# Sixteen mutations in a nanobody against a thioesterase

The target is a thioesterase from Fulvivirga, possibly one domain of the full protein.

Target sequence: MKQFITRFEVKWSDVDPNMHLRHTVYLDYADQARIRFFDRNGLAFRRLQELGVGPIIFGTQTNYLREIMLTEKLSMDCHLVELSPDGRKWHIRHNVYKEDGTLAAELNYRGAWLDLQARKIVAPPEEVTRVMNLMGKESIEI

Starting nanobody, the first reference: DVQLQESGGGLVQAGGSLRLSCAASGSADEIIIMGWWRQAPGKEREFVARIMGGVDILLADSVKGRFTISIDSAENTLALQMNRLKPEDTAVYYCFANNGGQYWGQGTQVTVSS

A model of the two together, with the target as the first chain:
């Protein structure tokens, strides 16, 4: 199985005056990467609404290791670091790579699944847990 | 932790070929990127080639058409086939891997005589 990777091209609106990717834009890219992963695996926004659950983020932690410049292309992975036994709490990591494969940043997201009606943290349906466990655990295949 | 072991370096005449190998062990299942950098005497380390996600290949312009990179995922072994070698390709070649941590091999010497 192939690993899930999302590609981005840095735009003018994404950089600060020094032509470096702004730290907040990394979070926007990570949100897009997670949304794309869920959509590809049958958990698009509409399906999550039907299931009555949604993700909630409690915290993020980012390490910036190399600067990313205007017009650079970058790649971002999406993988599950930890999932609680009933699937209600999760830790997702995104690694950001420059074109040459140099690690440029690490983004860590800690969160849970929320029952959208009750507004409580819940163990999500098995369908959700199954998709979560697909995240970034595939073997490299040539 | 990932451990990388290079092999296949040596001395070759200009126009010749060499095949480098890099075996990955340890936490190798989580490796997203594998590739090669090289360092000639008195110069900074420079990018040669990498594979991302097992299928996305990038080669430096200076080696396009001469070098081929491949991976055997069953053995977690990276290969660099170097053809039509030039004296300018003389360097220590380092295998690297990234899984959120960046890992380097100890390097293997490639010497191309004119």
């Amino acid at each position: 199985m192939k690993q899930f990777i999302t590609r981005f091209e840095v735009k003018w609106s994404d950089v600060d005056p020094n032509m470096h990717l702004r730290h907040t834009v990394y979070l926007d890219y990570a949100d897009q990467a997670r949304i794309r992963f869920f959509d590809r695996n049958g958990l698009a926004f509409r399906r999550l609404q039907e299931l009555g659950v949604g993700p909630i983020i409690f915290g993020t932690q980012t390490n910036y290791l190399r600067e990313i410049m205007l017009t650079e292309k970058l790649s971002m992975d999406c993988h599950l670091v930890e999932l609680s036994p009933d699937g209600r709490k999760w830790h997702i990591r995104h690694n950001v790579y420059k074109e040459d494969g140099t690690l440029a940043a690490e983004l860590n997201y800690r969160g849970a699944w929320l029952d959208l009606q009750a507004r409580k943290i819940v163990a999500p349906p098995e369908e959700v847990t199954r998709v979560m466990n697909l995240m970034g655990k595939e073997s490299i295949e040539i | 932790d990932v451990q990388l072991q290079e092999s296949g370096g040596g001395l070759v005449q200009a126009g010749g070929s060499l095949r480098l190998s890099c075996a990955a062990s340890g936490s190798a299942d989580e490796i997203i990127i594998m590739g090669w950098w090289r360092q000639a005497p008195g110069k900074e380390r420079e990018f040669v080639a990498r594979i991302m996600g097992g299928v996305d290949i990038l080669l430096a312009d200076s080696v396009k058409g001469r070098f081929t990179i491949s991976i055997d995922s069953a053995e977690n072994t990276l290969a660099l086939q170097m053809n039509r070698l030039k004296p300018e390709d003389t360097a220590v070649y380092y295998c690297f891997a990234n899984n959120g941590g960046q890992y380097w091999g100890q390097g293997t010497q490639v010497t191309v005589s004119s």

Structures and binding effects alike are computed, with a prediction model judging each interface, and nothing here was measured; residues are numbered sequentially along each chain.

## G53L

Q: Is the G53L variant, changed in the binder's CDR2, a stronger binder?

A: No, it's predicted to be a weaker binder, so the starting design stays the reference. G53 only grazes the target's Q3 and I5. Leucine puts a bulky greasy side chain where there was none, and the model no longer settles on a reliable placement. A likely reason is that this tight spot has little room for added size.

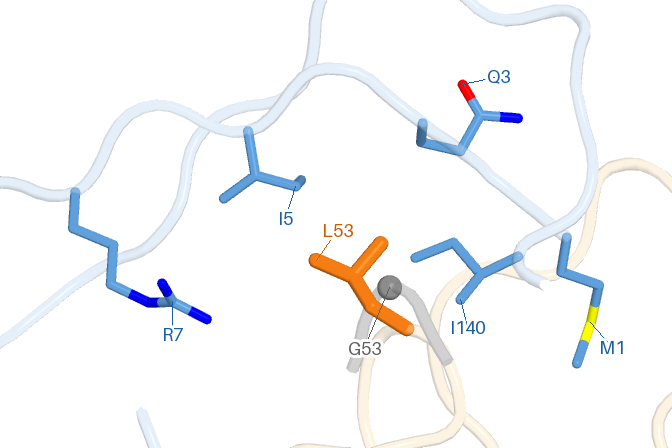
Close-up of G53L near target residues M1, Q3, I5, R7 and I140, with the old side chain gray, the new one orange and the target's residues blue. Only one of the repeated predictions is pictured each time, with dashes for its possible hydrogen bonds; the text follows the consensus of the predictions, so the two can differ.

## Q102Y

Q: Would Q102Y, in the binder's CDR3, strengthen how the binder grips the target?

A: No, the model expects it to weaken the grip, and the reference is unchanged. Q102 lies near the target's T102 and L103 but makes only slight contact with them. Tyrosine is larger and aromatic, and the predicted complex loses its certainty. Perhaps the bulky ring is hard to place here; the contacts alone don't settle it.

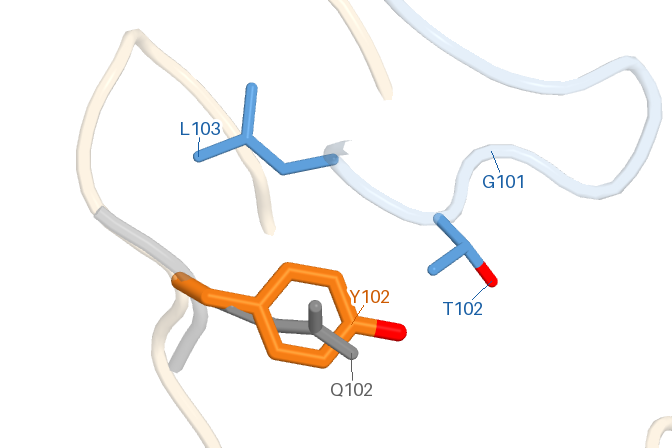
Close-up of Q102Y near target residues G101, T102 and L103.

## G100P/G101Y

Q: Hypothetically, would G100P/G101Y, two neighboring mutations in CDR3, make this binder worse at binding the target or better?

A: Worse, by prediction, and the reference stays. In the reference, the binder's G100 sits lightly against the target's N95, Y97, L103 and E106, while its G101 brushes L103. Proline stiffens the backbone and tyrosine adds bulk, and the pair leaves the model without a dependable pose. Either change could be responsible, since they were made together.

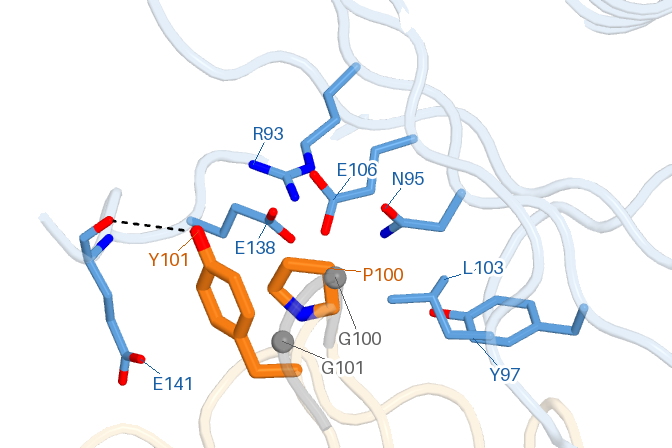
Close-up of G100P/G101Y near target residues R93, N95, Y97, L103, E106, E138 and E141.

## N98L

Q: Briefly: N98L, in CDR3, and binding?

A: The model says it impairs it, so the reference is kept. The binder's N98 does two jobs: it rests against the target's Y97, and its side chain hydrogen-bonds to the backbone of the target's G101. Leucine is similar in size but cannot hydrogen-bond through its side chain. Losing that polar contact probably explains why the predicted placement becomes unsure.

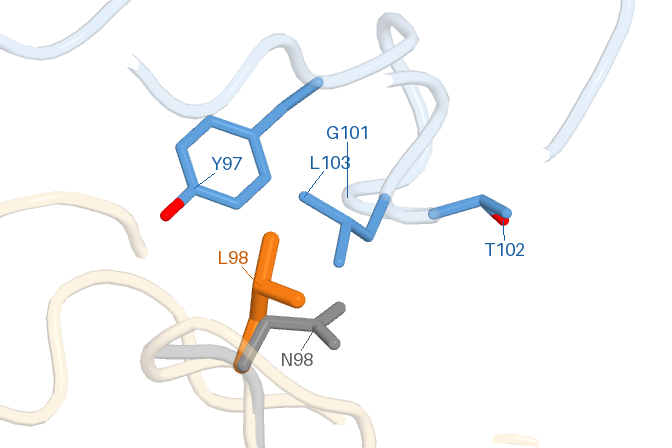
Close-up of N98L, laid onto the earlier design's pose, near target residues Y97, G101, T102 and L103.

## G100D

Q: What's G100D, a single mutation in CDR3, likely to do to binding?

A: Likely diminish it, according to the model, and the reference holds. G100 has no side chain and sits close to the target's N95, Y97, L103 and E106. Aspartate brings both size and a negative charge, with the target's own negative E106 nearby. Crowding, repulsion or both may be why no trustworthy pose emerges.

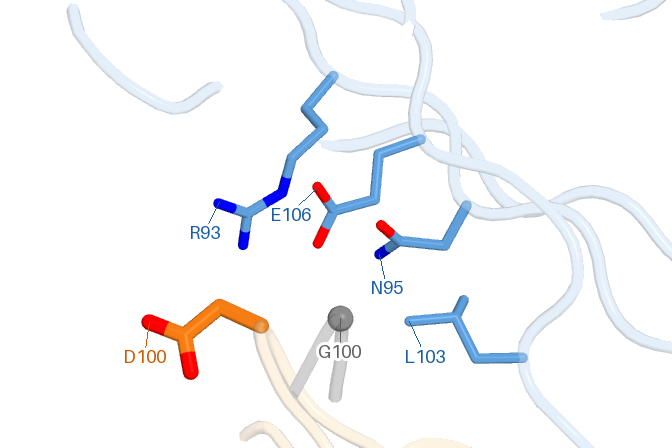
Close-up of G100D, laid onto the earlier design's pose, near target residues R93, N95, L103 and E106.

## R50W/F96Y

Q: Say we engineered R50W/F96Y into the binder, one mutation in CDR2 and one in CDR3. Gain, loss, or no real change in binding?

A: A predicted loss, and the reference remains as it was. The binder's R50 hydrogen-bonds through its side chain to the backbone of the target's E99, and F96 packs against the target's G101. Tryptophan gives up arginine's charge and most of its hydrogen-bonding ability, while tyrosine adds a polar hydroxyl to the ring. The interface is no longer modelled with confidence, but the pair can't show which mutation matters more.

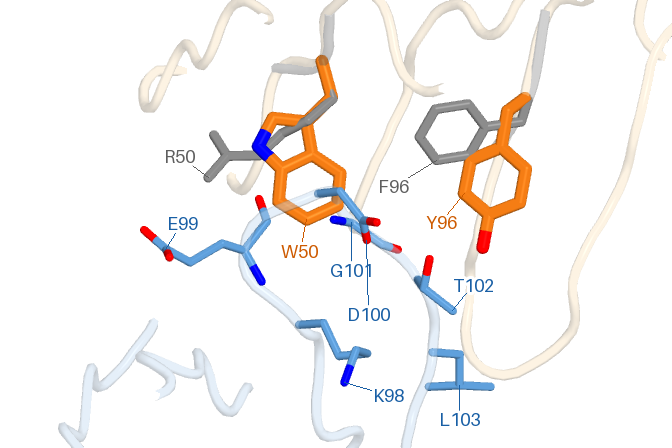
Close-up of R50W/F96Y, laid onto the earlier design's pose, near target residues K98, E99, D100, G101, T102 and L103.

## N98W

Q: Is the N98W variant, mutated in CDR3, a stronger binder?

A: No, it's a weaker binder by prediction, and the reference stands. N98 again stands to lose its contact with the target's Y97 and its side-chain hydrogen bond to the backbone of G101. Tryptophan is aromatic, as Y97 is, but it is far larger than asparagine, and the model finds no reliable arrangement. Together with N98L, this suggests that neither greasiness nor aromatic surface replaces asparagine's compact polar group.

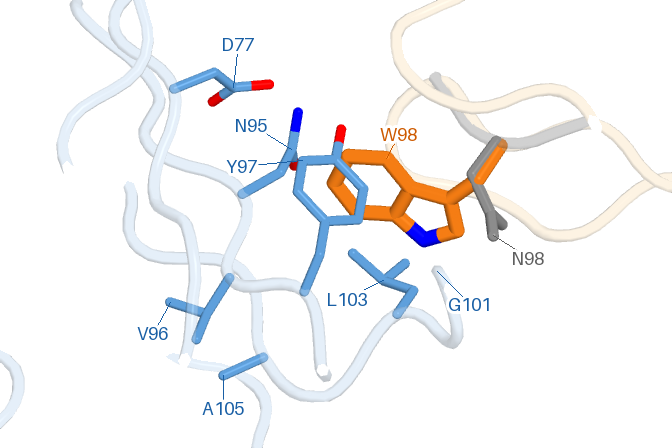
Close-up of N98W, laid onto the earlier design's pose, near target residues D77, N95, V96, Y97, G101, L103 and A105.

## I32V

Q: Would I32V, in CDR1, strengthen how the binder grips the target?

A: Yes, it's predicted to strengthen binding, and I32V becomes the reference. Isoleucine at 32 packs against the target's Q3 and Y97, and valine packs against the same two residues. Valine is simply one carbon smaller and still greasy. The contacts don't explain the gain; a slightly easier fit is possible.

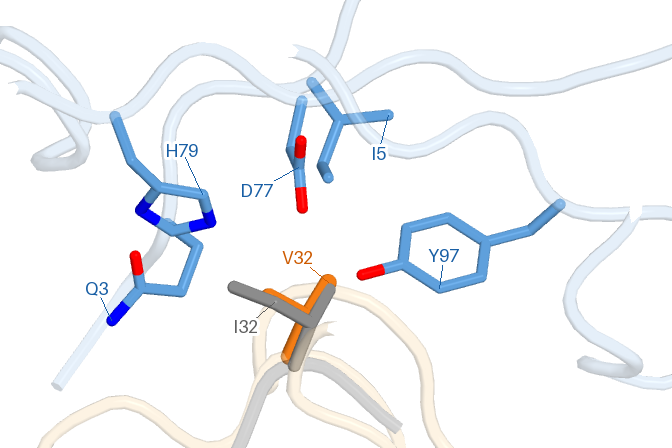
Close-up of I32V near target residues Q3, I5, D77, H79 and Y97.

## I31F/Q102D

Q: Hypothetically, would I31F/Q102D, one mutation in CDR1 and one in CDR3, make this binder worse at binding the target or better?

A: Better, the model predicts, and the reference now carries both along with I32V. At 31, isoleucine lightly touches the target's Q3, and phenylalanine lightly touches M1 and Q3. At 102, glutamine's side chain hydrogen-bonds to the backbone of the target's L103; aspartate keeps that bond and adds a salt bridge with the target's R66. The new charge pairing is a plausible source of the gain, but the phenylalanine's share is unknown.

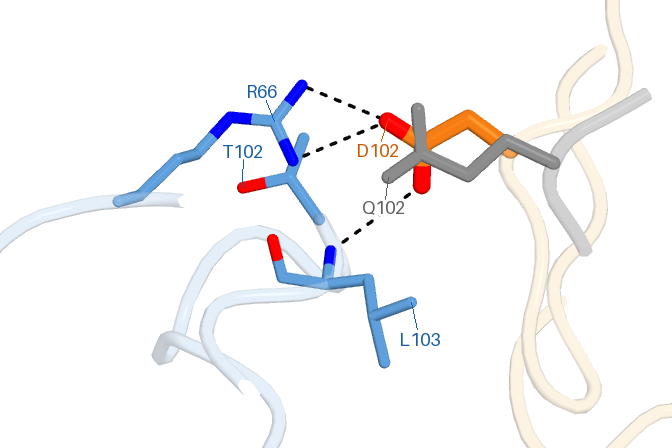
Close-up of Q102D near target residues R66, T102 and L103.

## F96W

Q: Briefly: F96W, in CDR3, and binding?

A: It impairs it badly in the model's view, and the reference stays put. The binder's F96 packs against the target's G101 and T102. Tryptophan is also aromatic, but larger, and the predicted pose loses its reliability. Since the aromatic character is kept, the extra bulk is the likelier problem.

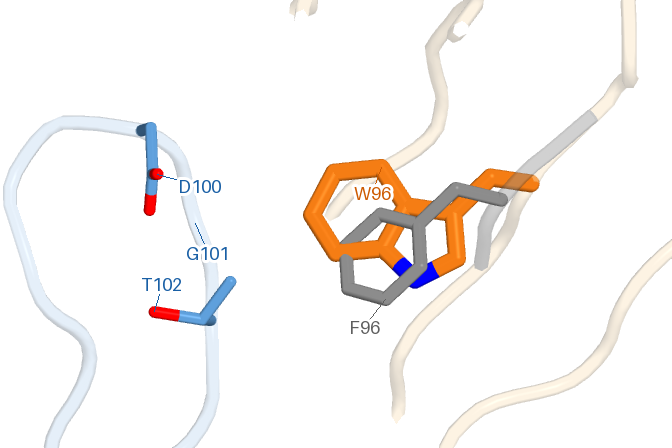
Close-up of F96W near target residues D100, G101 and T102.

## N99G/G100S

Q: What's N99G/G100S, a neighboring pair in CDR3, likely to do to binding?

A: Likely diminish it, and by a large predicted margin, so the reference is retained. The binder's N99 hydrogen-bonds to the target's N95 through its backbone, and G100 lightly touches N95, Y97 and L103. Glycine at 99 could loosen the loop, while serine puts a side chain at 100. The model can't place the result confidently, and this pair alone doesn't say which mutation does the harm.

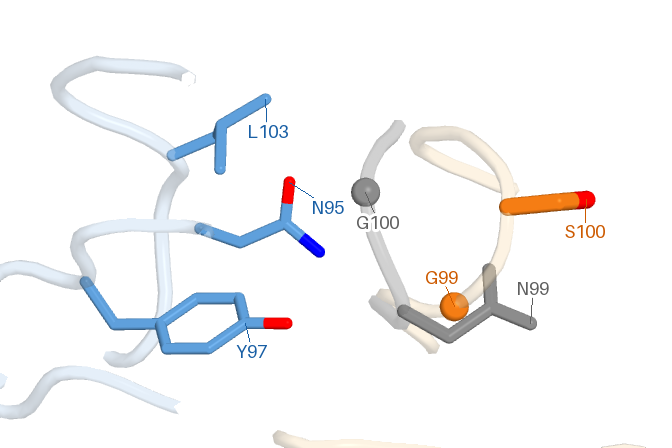
Close-up of N99G/G100S, laid onto the earlier design's pose, near target residues N95, Y97 and L103.

## G100S

Q: Say we engineered G100S alone into the binder's CDR3. Gain, loss, or no real change in binding?

A: Loss, and a large one by prediction; the reference doesn't change. With N99 left intact, serine at 100 is enough to cost the model its confident pose beside the target's N95, Y97 and L103. Serine is small and uncharged, so even a little added size seems unwelcome at this position.

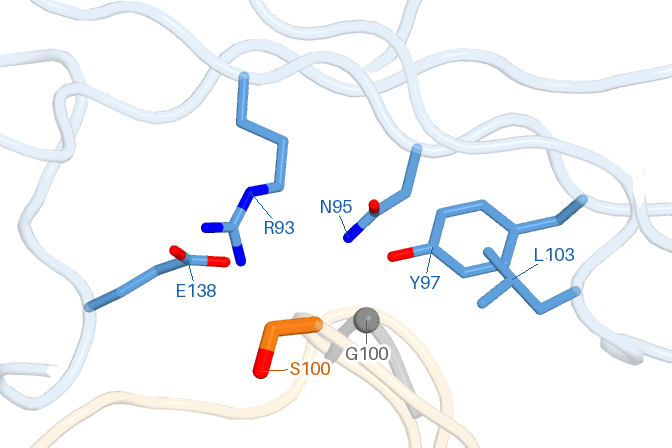
Close-up of G100S near target residues R93, N95, Y97, L103 and E138.

## I33M/D56Y

Q: Is the I33M/D56Y variant, mutated in CDR1 and CDR2, a stronger binder?

A: No, it's predicted to be a far weaker binder, and the reference is kept. The binder's I33 packs against the target's Y97 and G101, while D56 packs against the target's R7 and forms a salt bridge with it. Tyrosine has no negative charge to offer R7, which probably hurts. Methionine's part can't be separated, as the two mutations arrive together and the pose becomes uncertain.

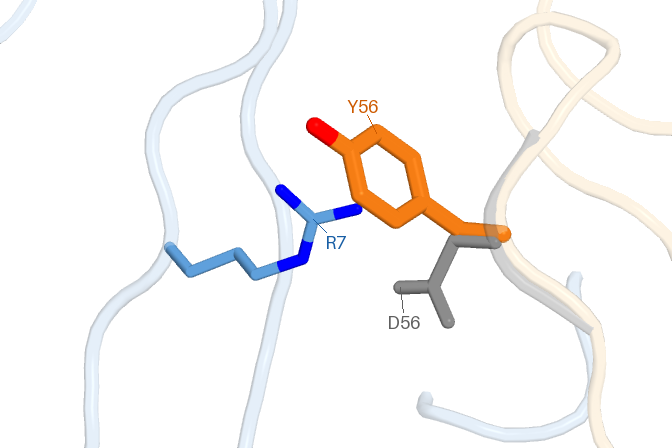
Close-up of D56Y, laid onto the earlier design's pose, near target residue R7.

## V32A/G101S

Q: Would V32A/G101S, in CDR1 and CDR3, strengthen how the binder grips the target?

A: No, it's expected to weaken the grip, and the reference holds. Valine at 32 packs against the target's Q3, I5, D77 and Y97; alanine, being smaller, keeps only Y97. Serine at 101 loses the light touch on L103. The side-chain hydrogen bonds from the binder's N98 and D102 also vanish, and new backbone hydrogen bonds from E30 to Q3 and from G100 to Y97 don't make up for it. Alanine's lost packing probably contributes, though the serine may too.

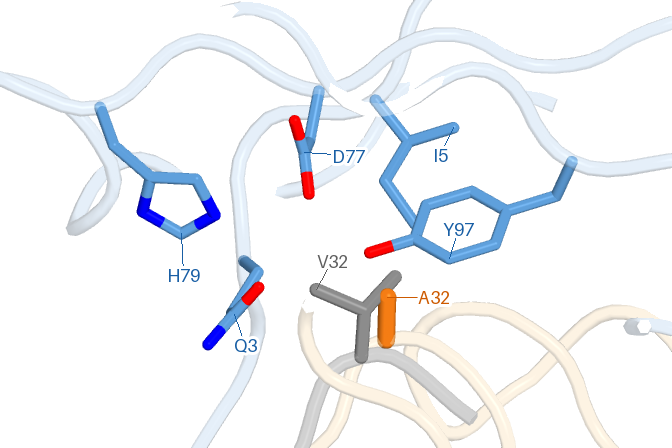
Close-up of V32A near target residues Q3, I5, D77, H79 and Y97.

## D102E

Q: Hypothetically, would D102E, in CDR3, make this binder worse at binding the target or better?

A: Better, by a large predicted margin, and D102E joins the reference. Glutamate keeps aspartate's salt bridge with the target's R66 and its side-chain hydrogen bond to the backbone of L103, and it also packs against L103. The binder's V32 no longer packs against Q3, evidently a small price. The same charge on a longer side chain probably serves both neighbors better.

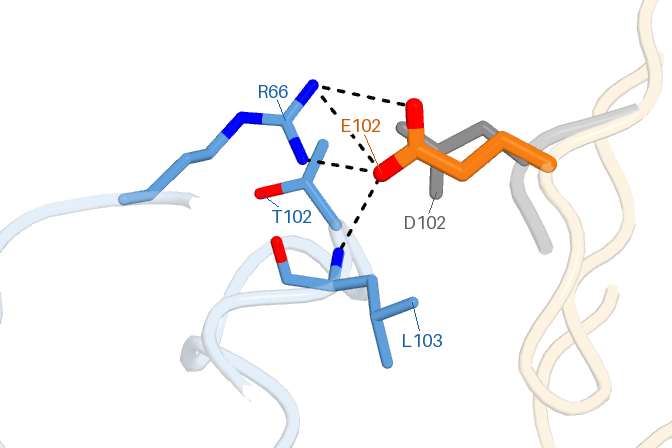
Close-up of D102E near target residues R66, T102 and L103.

## G100H

Q: Briefly: G100H, in CDR3, and binding?

A: The model has it impairing binding severely, and the reference is unchanged. Glycine lightly touches the target's N95, Y97, L103 and E106. Histidine packs against the target's R93 and hydrogen-bonds to it, and the binder's E102 gains packing against T102. These added contacts don't explain the loss, though histidine's bulk may cost more than they return.

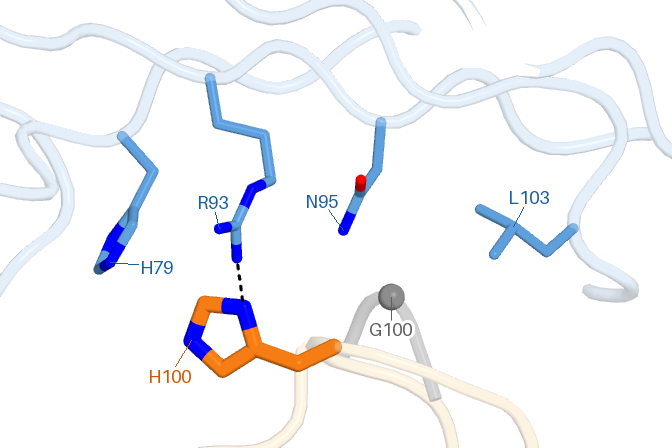
Close-up of G100H near target residues H79, R93, N95 and L103.

## The overall best design

The best design carries I31F/I32V/Q102E relative to the start, and is predicted to bind far better than it.

Final nanobody: DVQLQESGGGLVQAGGSLRLSCAASGSADEFVIMGWWRQAPGKEREFVARIMGGVDILLADSVKGRFTISIDSAENTLALQMNRLKPEDTAVYYCFANNGGEYWGQGTQVTVSS

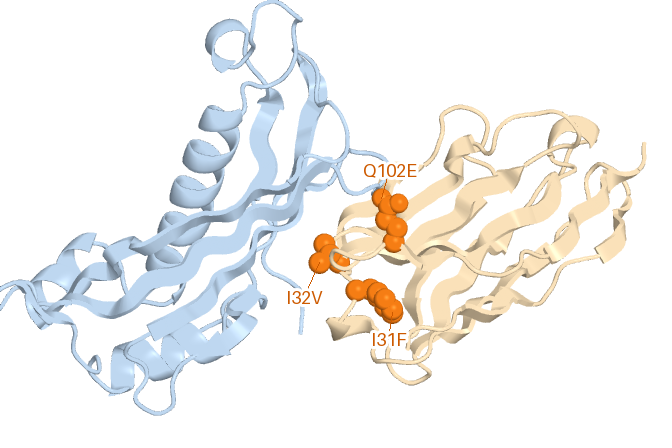
The whole final complex, with the target pale blue, the binder pale orange and the side chains that differ from the start shown as orange spheres.

## What this target wants from a binder

The predictions favor a negative charge at binder position 102, facing the target's R66. Glutamate does better than aspartate there, and tyrosine does poorly. They also favor keeping D56 opposite R7, though the evidence comes from a paired mutation.

At 32, the site favors a mid-sized greasy side chain: valine beats isoleucine, and alanine looks too small, with the doubt that it came alongside G101S. Phenylalanine at 31 is compatible with the best design, but its own effect was never isolated.

N98 is best left as asparagine, which pairs a compact shape with a hydrogen bond to the backbone of G101; leucine and tryptophan both fail. F96 is best left as phenylalanine, since tryptophan is predicted to be much worse, and tyrosine fared badly alongside R50W. That same pair gives a weaker hint for keeping R50, which reaches the backbone of E99.

Above all, the predictions favor glycine at 100. Aspartate, serine and histidine each lose there on their own, and proline loses in a pair, so any side chain at this position is a poor bet. G53 also looks best left bare, at least as far as leucine shows. A new contact, as G100H illustrates, is no guarantee of a better predicted interface.